# A helical minibinder on dTDP-4-dehydrorhamnose 3,5-epimerase

The binder covered a patch of strands and loops on dTDP-4-dehydrorhamnose 3,5-epimerase from an Actinomycetes bacterium. Nonpolar side chains from the strands lay beside loops carrying acidic, aromatic and small polar residues.

Target sequence: MAEFEKFGAIADGPTVDSSGTSVKGTIDGVLTRTVISHVDHRGRVFELINIERDPEFWNDPVIASYVFTIRPGTLKGWGVHEHKDDRYNLISGETMTVLYDARFDSPTYKHVQEVSLSPQGIRQLLIPAGVWHLSVNVALEETVLVNFPSQPYNYDAPDRLTMPWYSDSIPVDIEKYFPRQQLRRPSTD

Starting binder, 66 residues: GKLEITEELHERLREVAKEVLKTDDADKYTMAAFEFILWFQKNIDSEGMTDEEFLEAGRQFFKENM

The predicted pose of the binder on its target:
Amino acid sequence: MAEFEKFGAIADGPTVDSSGTSVKGTIDGVLTRTVISHVDHRGRVFELINIERDPEFWNDPVIASYVFTIRPGTLKGWGVHEHKDDRYNLISGETMTVLYDARFDSPTYKHVQEVSLSPQGIRQLLIPAGVWHLSVNVALEETVLVNFPSQPYNYDAPDRLTMPWYSDSIPVDIEKYFPRQQLRRPSTD
Amino acid sequence: GKLEITEELHERLREVAKEVLKTDDADKYTMAAFEFILWFQKNIDSEGMTDEEFLEAGRQFFKENM
């Protein structure tokens, strides 16, 4: 047995820490979860799904999954679902994800929540049905997310409504992320 | 069976919202219709309900809450 294997195994500790349990957002039913990467000279490992560790986040079965990406300087949104929750998992990149609660009888009706997703912080986000969502890529590289929706995609009757990012019906100034992004390109040397 | 909210019924509900709210702002009456649908699905047993009964419930919802 090689000595370097014992030494390397001691260096990092657990692959996923206890902070992997979900934290409630300011919008009712929104959950966030920090997922820490285990990193060594070969790369990184991080958990996507652990139902036993956080059964609240994974309360609905995992029956489908898809990847979506957002190019630098762009966004996806606004979108909302009638029936399905989204469970976003950040693979790489970074977003500012903005949420707006359109559920009329919700205790947080019309509330706005901003969630930064990053590899070093909150990596996972549960978005309940009825909560509008928009994600701005605030990284310099393409952002990659995996979604585990609570219901499968229905090709005959897709469960999705959209509105333009500039819609006045959602009282959020999305342009503040575009000006910051533009200012954060200080020079093209 | 339970009422199926088809795309056609969604559109008809948006027209009711437009009429009651007296607005040409499509985002506004689309948002209103969506809010009713979320409320309806959570609070109403739609077994045996007709499209017309659904639309009338929507009309009352918009009048009372919007």

Binder helix 2 made most of the contacts, running from target M163 and S167, past W132 and L161, to D105. Helix 1 reached target E82, and helix 3 met target F104.

All structures and outcomes here were computed, not measured in an assay. Each mutant carried one replacement and was compared with the template, the best design up to that point.

## W39Y

Binder W39, in helix 2, rested against target D105. With tyrosine there, the mutant ranked lower. Y39 touched both F104 and D105, but binder H10 lost its hydrogen bond to target E82. The larger indole may suit this loop better, although the local contacts did not show why.

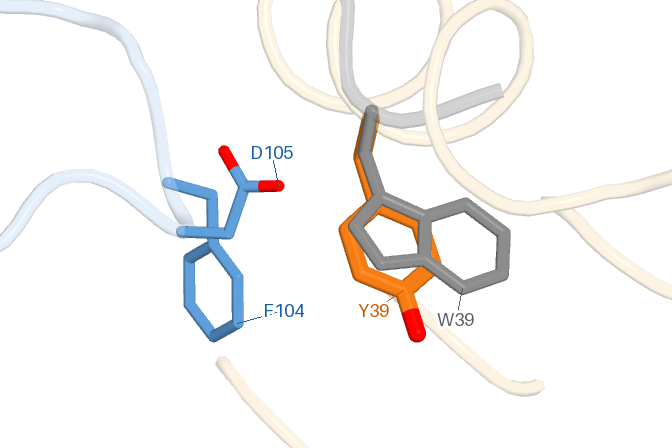
W39Y with target F104 and D105; in the close-ups the old side chain is gray, the new one orange and target residues blue. Each close-up shows one of several predicted models, with close polar atoms joined by dashes; the description keeps to bonds found in a majority of the models.

## F34W

Binder F34, midway along helix 2, nestled among target V80, H81, E82, G130 and L161. Predicted affinity was far lower with tryptophan, and the binder could no longer be placed reliably. The double ring was probably too large for the site.

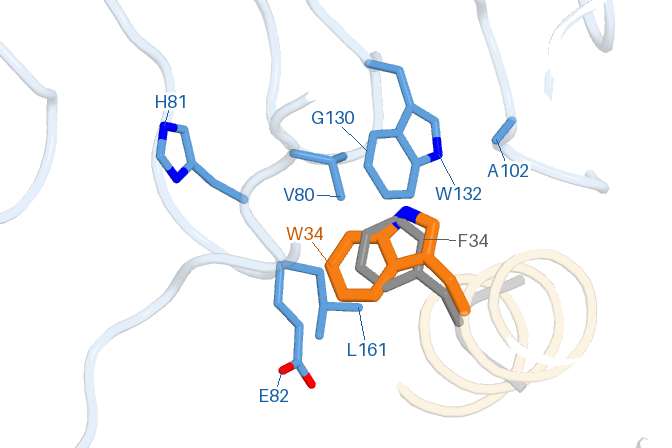
F34W with target V80, H81, E82, G130, W132 and L161.

## M31F

One turn earlier, binder M31 lay against target W132, M163 and I170. Phenylalanine was strongly disfavored by the calculation, which found no dependable binding arrangement. A flexible methionine can presumably follow this nonpolar surface where a rigid ring cannot.

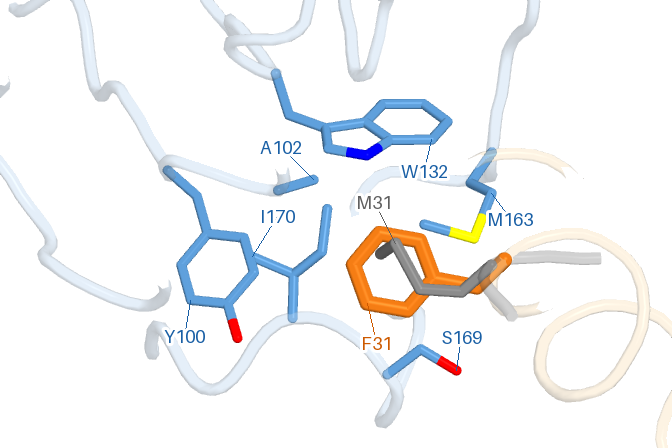
M31F with target W132, M163 and I170.

## I37H

Binder I37, in helix 2, leaned on target E82. The histidine mutant ranked about level, so the template stayed. H37 formed a hydrogen bond to E82 while binder H10 lost its own, suggesting that one partner had simply displaced another.

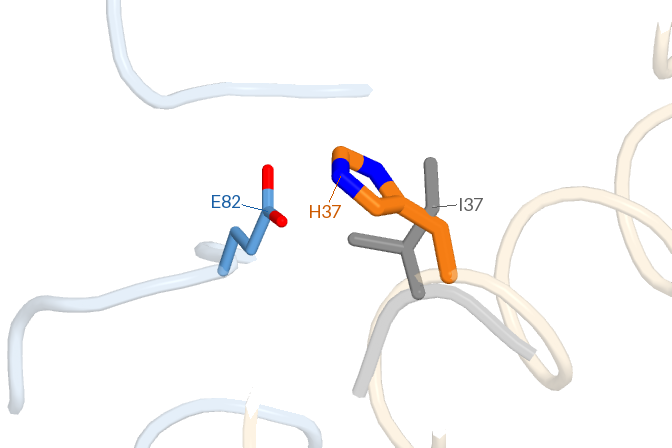
I37H with target E82.

## D27L

Binder D27, early in helix 2, touched target M163 and hydrogen-bonded to S167. Leucine came out far behind in the prediction, leaving the binder's position uncertain. It resembles aspartate in shape but has neither charge nor hydrogen-bonding groups, which this site likely needed.

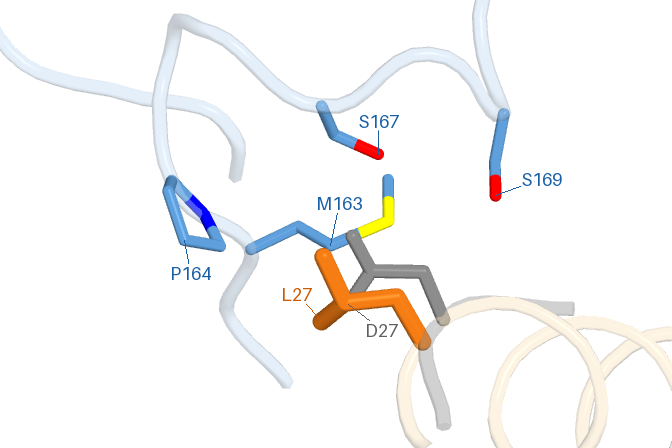
D27L with target M163, P164, S167 and S169.

## K42R

Binder K42, late in helix 2, formed a salt bridge with target D105. Arginine was expected to enhance affinity, and this mutant became the template. R42 kept the bridge despite lying near the positive charge of target R103, and binder Q41 gained contact with target E82. The broad guanidinium group may engage the carboxylate better than lysine's amine.

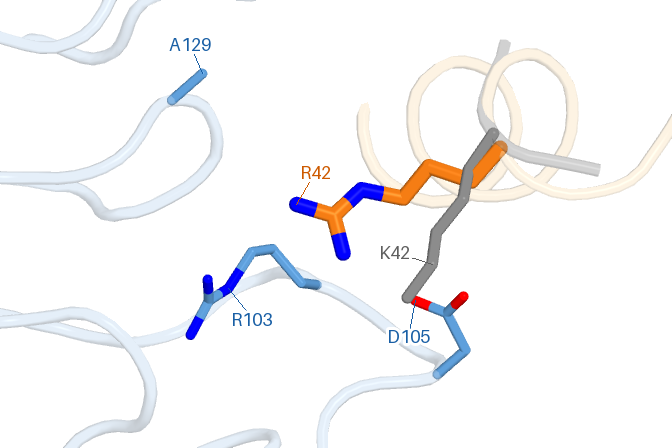
K42R with target R103, D105 and A129.

## T30Q

Binder T30, in helix 2, sat against target L161. Glutamine left predicted affinity essentially unchanged and was not retained. Q30 kept that contact and added a hydrogen bond to the backbone of target T162, while the bond from binder H10 to target E82 disappeared. The new bond may have done little more than replace one to water.

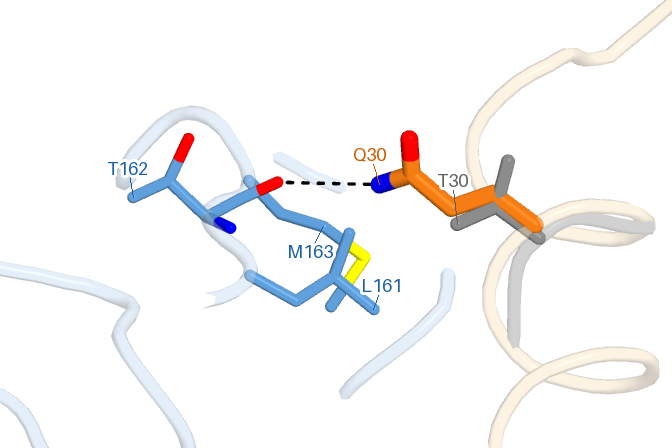
T30Q with target L161, T162 and M163.

## W39Y on the K42R template

In this template, binder W39 touched both target F104 and D105. Tyrosine again came out behind in the prediction. It kept both neighbors, but binder H10 lost target E82, and binder F34 lost target H81 and G130. The smaller ring may have shifted how the binder sat.

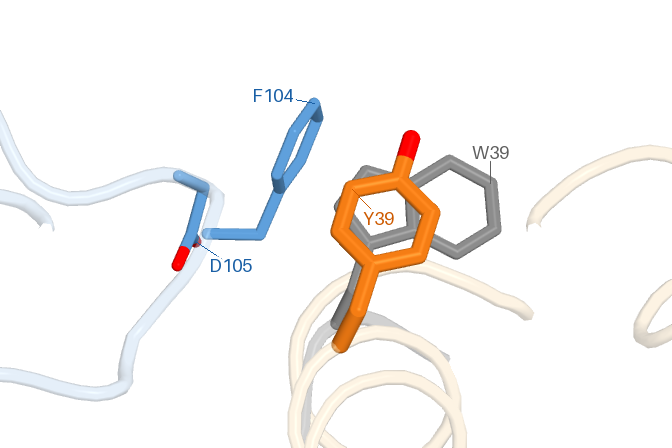
W39Y with target F104 and D105.

## D27H

Binder D27 now lay against target M163 and P164, still bonded to S167. The histidine mutant ranked much lower and gave no trustworthy model of the complex. Since histidine can form hydrogen bonds, polarity alone seemed insufficient; its bulk or lack of negative charge may have mattered.

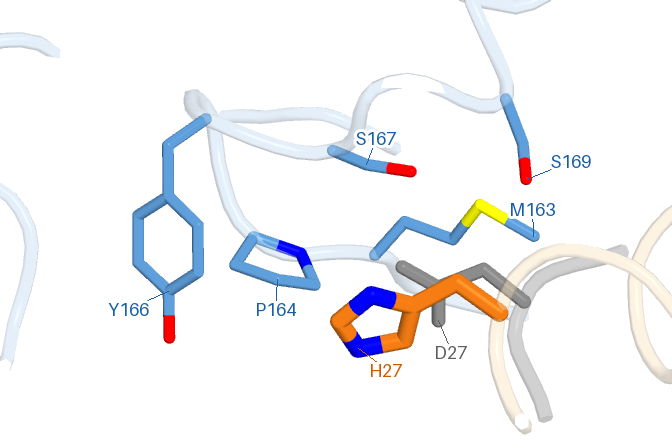
D27H with target M163, P164, S167 and S169.

## Q41Y

Binder Q41, in helix 2, touched and hydrogen-bonded to target E82. Tyrosine was expected to reduce affinity sharply. Its ring lay against E82 and H83 without that bond, and binder H10 lost its bond to E82 as well. Ring contact was apparently a poor substitute for polar partners around the carboxylate.

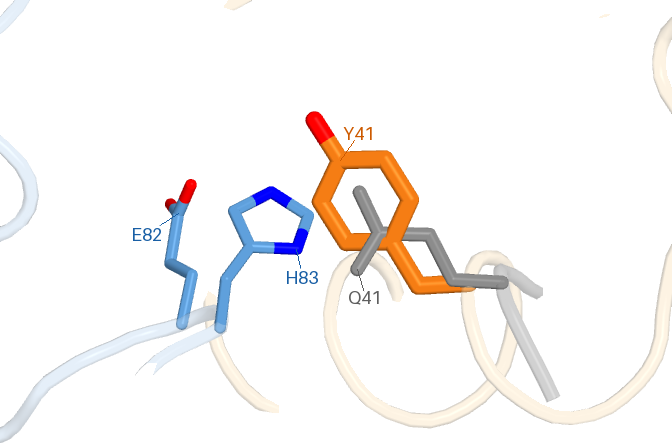
Q41Y with target E82 and H83.

## F34I

Binder F34 still occupied the site formed by target V80, H81, E82, G130 and L161. Isoleucine was disfavored by the calculation. It touched only W132 and L161, leaving the rest of the site behind. Together with F34W, this suggested that a single flat ring was close to the ideal size.

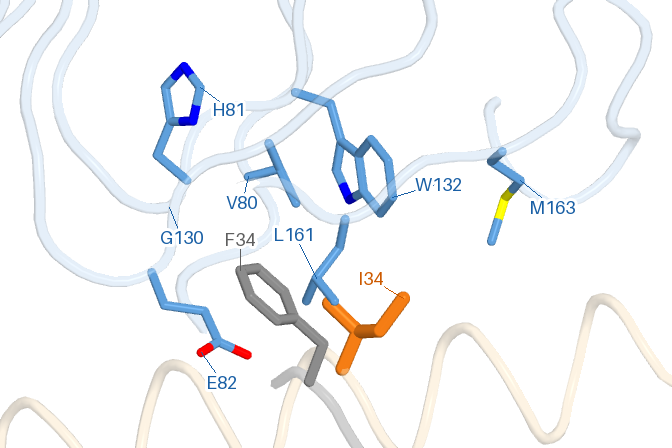
F34I with target V80, H81, E82, G130, W132 and L161.

## D27Q

Glutamine next replaced binder D27, the neighbor of target M163 and P164 and bonding partner of S167. Predicted affinity was lower, though the loss was milder than with leucine or histidine. Q27 preserved those interactions, but binder K28 lost its backbone hydrogen bond to target S169. All three results were consistent with a preference for a short, negatively charged acceptor.

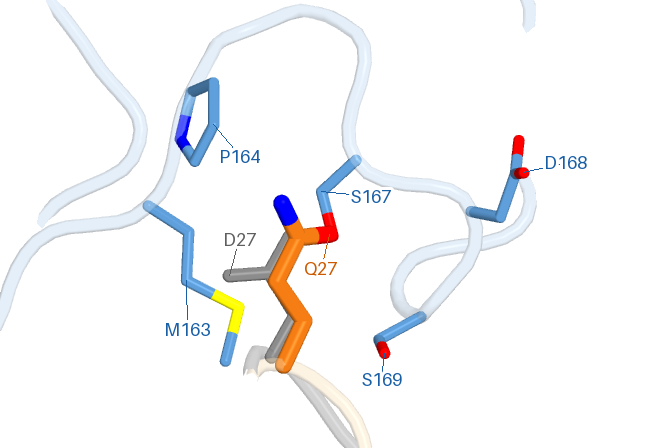
D27Q with target M163, P164, S167 and S169.

## N65I

Binder N65, at the end of helix 3, rested on target F104. The isoleucine mutant ranked far lower. I65 still touched F104, so the local contact did not explain the drop. Elsewhere, binder H10 lost target E82 and binder E35 lost target A102. A β-branched residue might have disturbed the helix end.

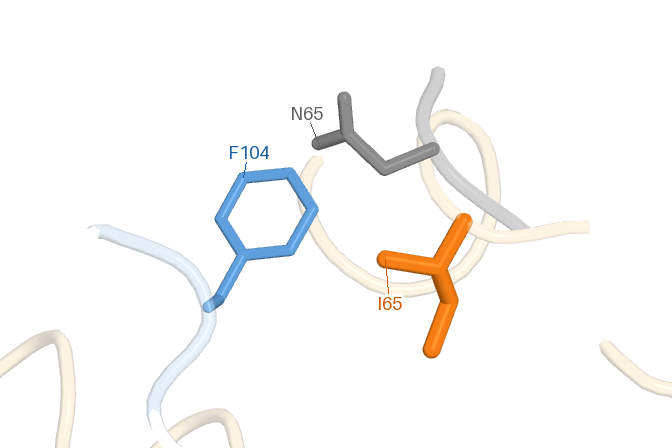
N65I with target F104.

## H10R

Binder H10, in helix 1, made the hydrogen bond to target E82 that had vanished in several mutants. Arginine came out ahead in the prediction and joined R42 in the new template. R10 formed a salt bridge with E82. Its reach and full positive charge probably outweighed the loss of binder contacts from M31 to target Y100, F34 to H81 and I37 to E82.

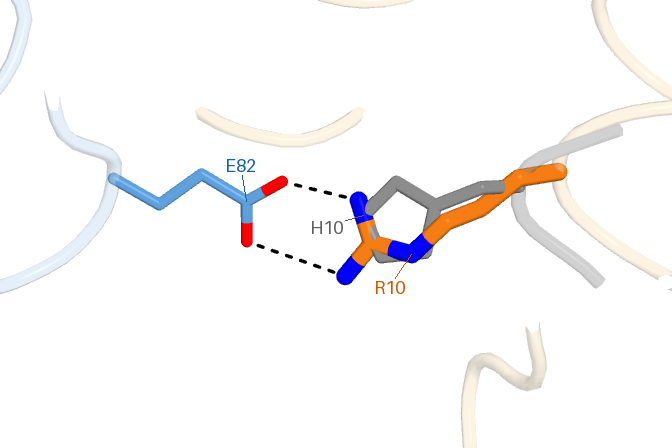
H10R with target E82.

## T30Q on the H10R/K42R template

Binder T30 now touched target L161 and M163. The glutamine mutant again ranked about the same, and threonine stayed. Q30 gave up M163 and bonded to the backbone of target T162, apparently an even exchange.

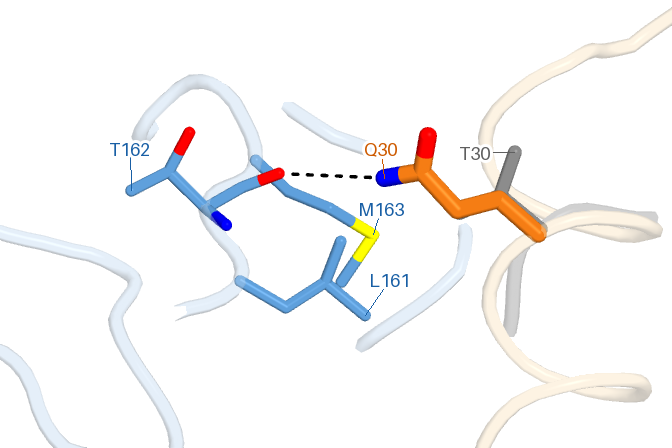
T30Q with target L161, T162 and M163.

## R10S

Serine replaced binder R10, the salt-bridge partner of target E82. Predicted affinity was much lower. S10 made no lasting contact with the target, and binder T30 lost target M163. Arginine, histidine and serine together pointed to a need for both length and positive charge here.

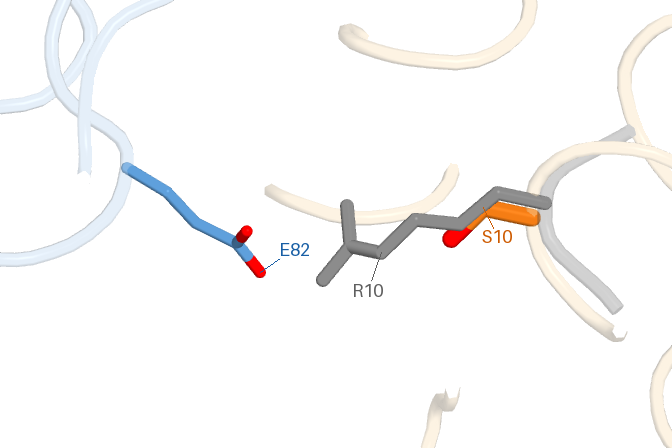
R10S with target E82.

## I37M

By now binder I37 only grazed target E82. The calculation was indifferent to methionine, and the template stayed. M37 was just as marginal a neighbor of E82. As with I37H, the result suggested a tolerant position at the edge of the interface.

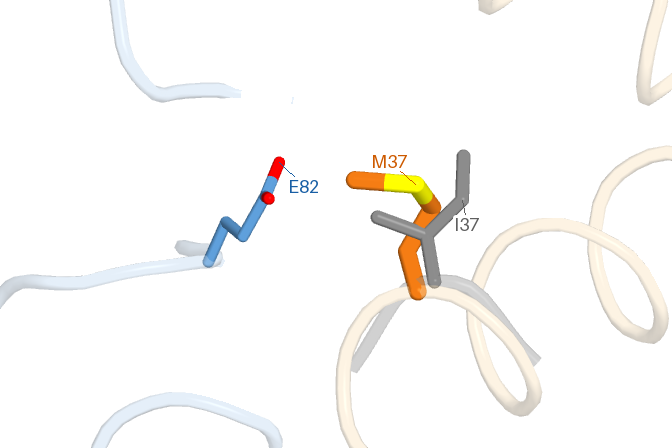
I37M with target E82.

## The final design

The best design carried K42R and H10R. It ranked far higher than the starting binder, and its interface was predicted with confidence.

Final sequence: GKLEITEELRERLREVAKEVLKTDDADKYTMAAFEFILWFQRNIDSEGMTDEEFLEAGRQFFKENM

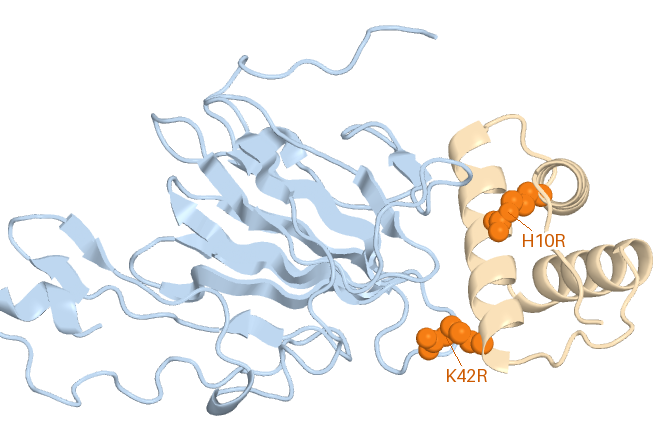
The final complex, with the target pale blue, the binder pale orange and the side chains changed from the start as orange spheres.

## What the target wants from a binder

The predictions favored a closely fitted nonpolar center: binder F34 against target V80, E82, G130 and L161, and flexible M31 against target W132, M163 and I170. Around it they favored arginine at binder positions 10 and 42, paired with target E82 and D105. They also favored short, acidic D27 facing target S167, hydrogen-bonding Q41 beside target E82, and W39 and N65 against target F104.

Binder K28, E35, L38, N43 and F61 also made contacts, but were never varied. Positions 30 and 37 tolerated the replacements tried, and new hydrogen bonds there brought no predicted gain.

The calculation disfavored bulkier rings at binder positions 31 and 34, smaller side chains at 34 and 39, serine at 10, tyrosine at 41, isoleucine at 65, and every replacement tried for D27. The predicted gains came from giving existing acidic partners an arginine while leaving the center intact.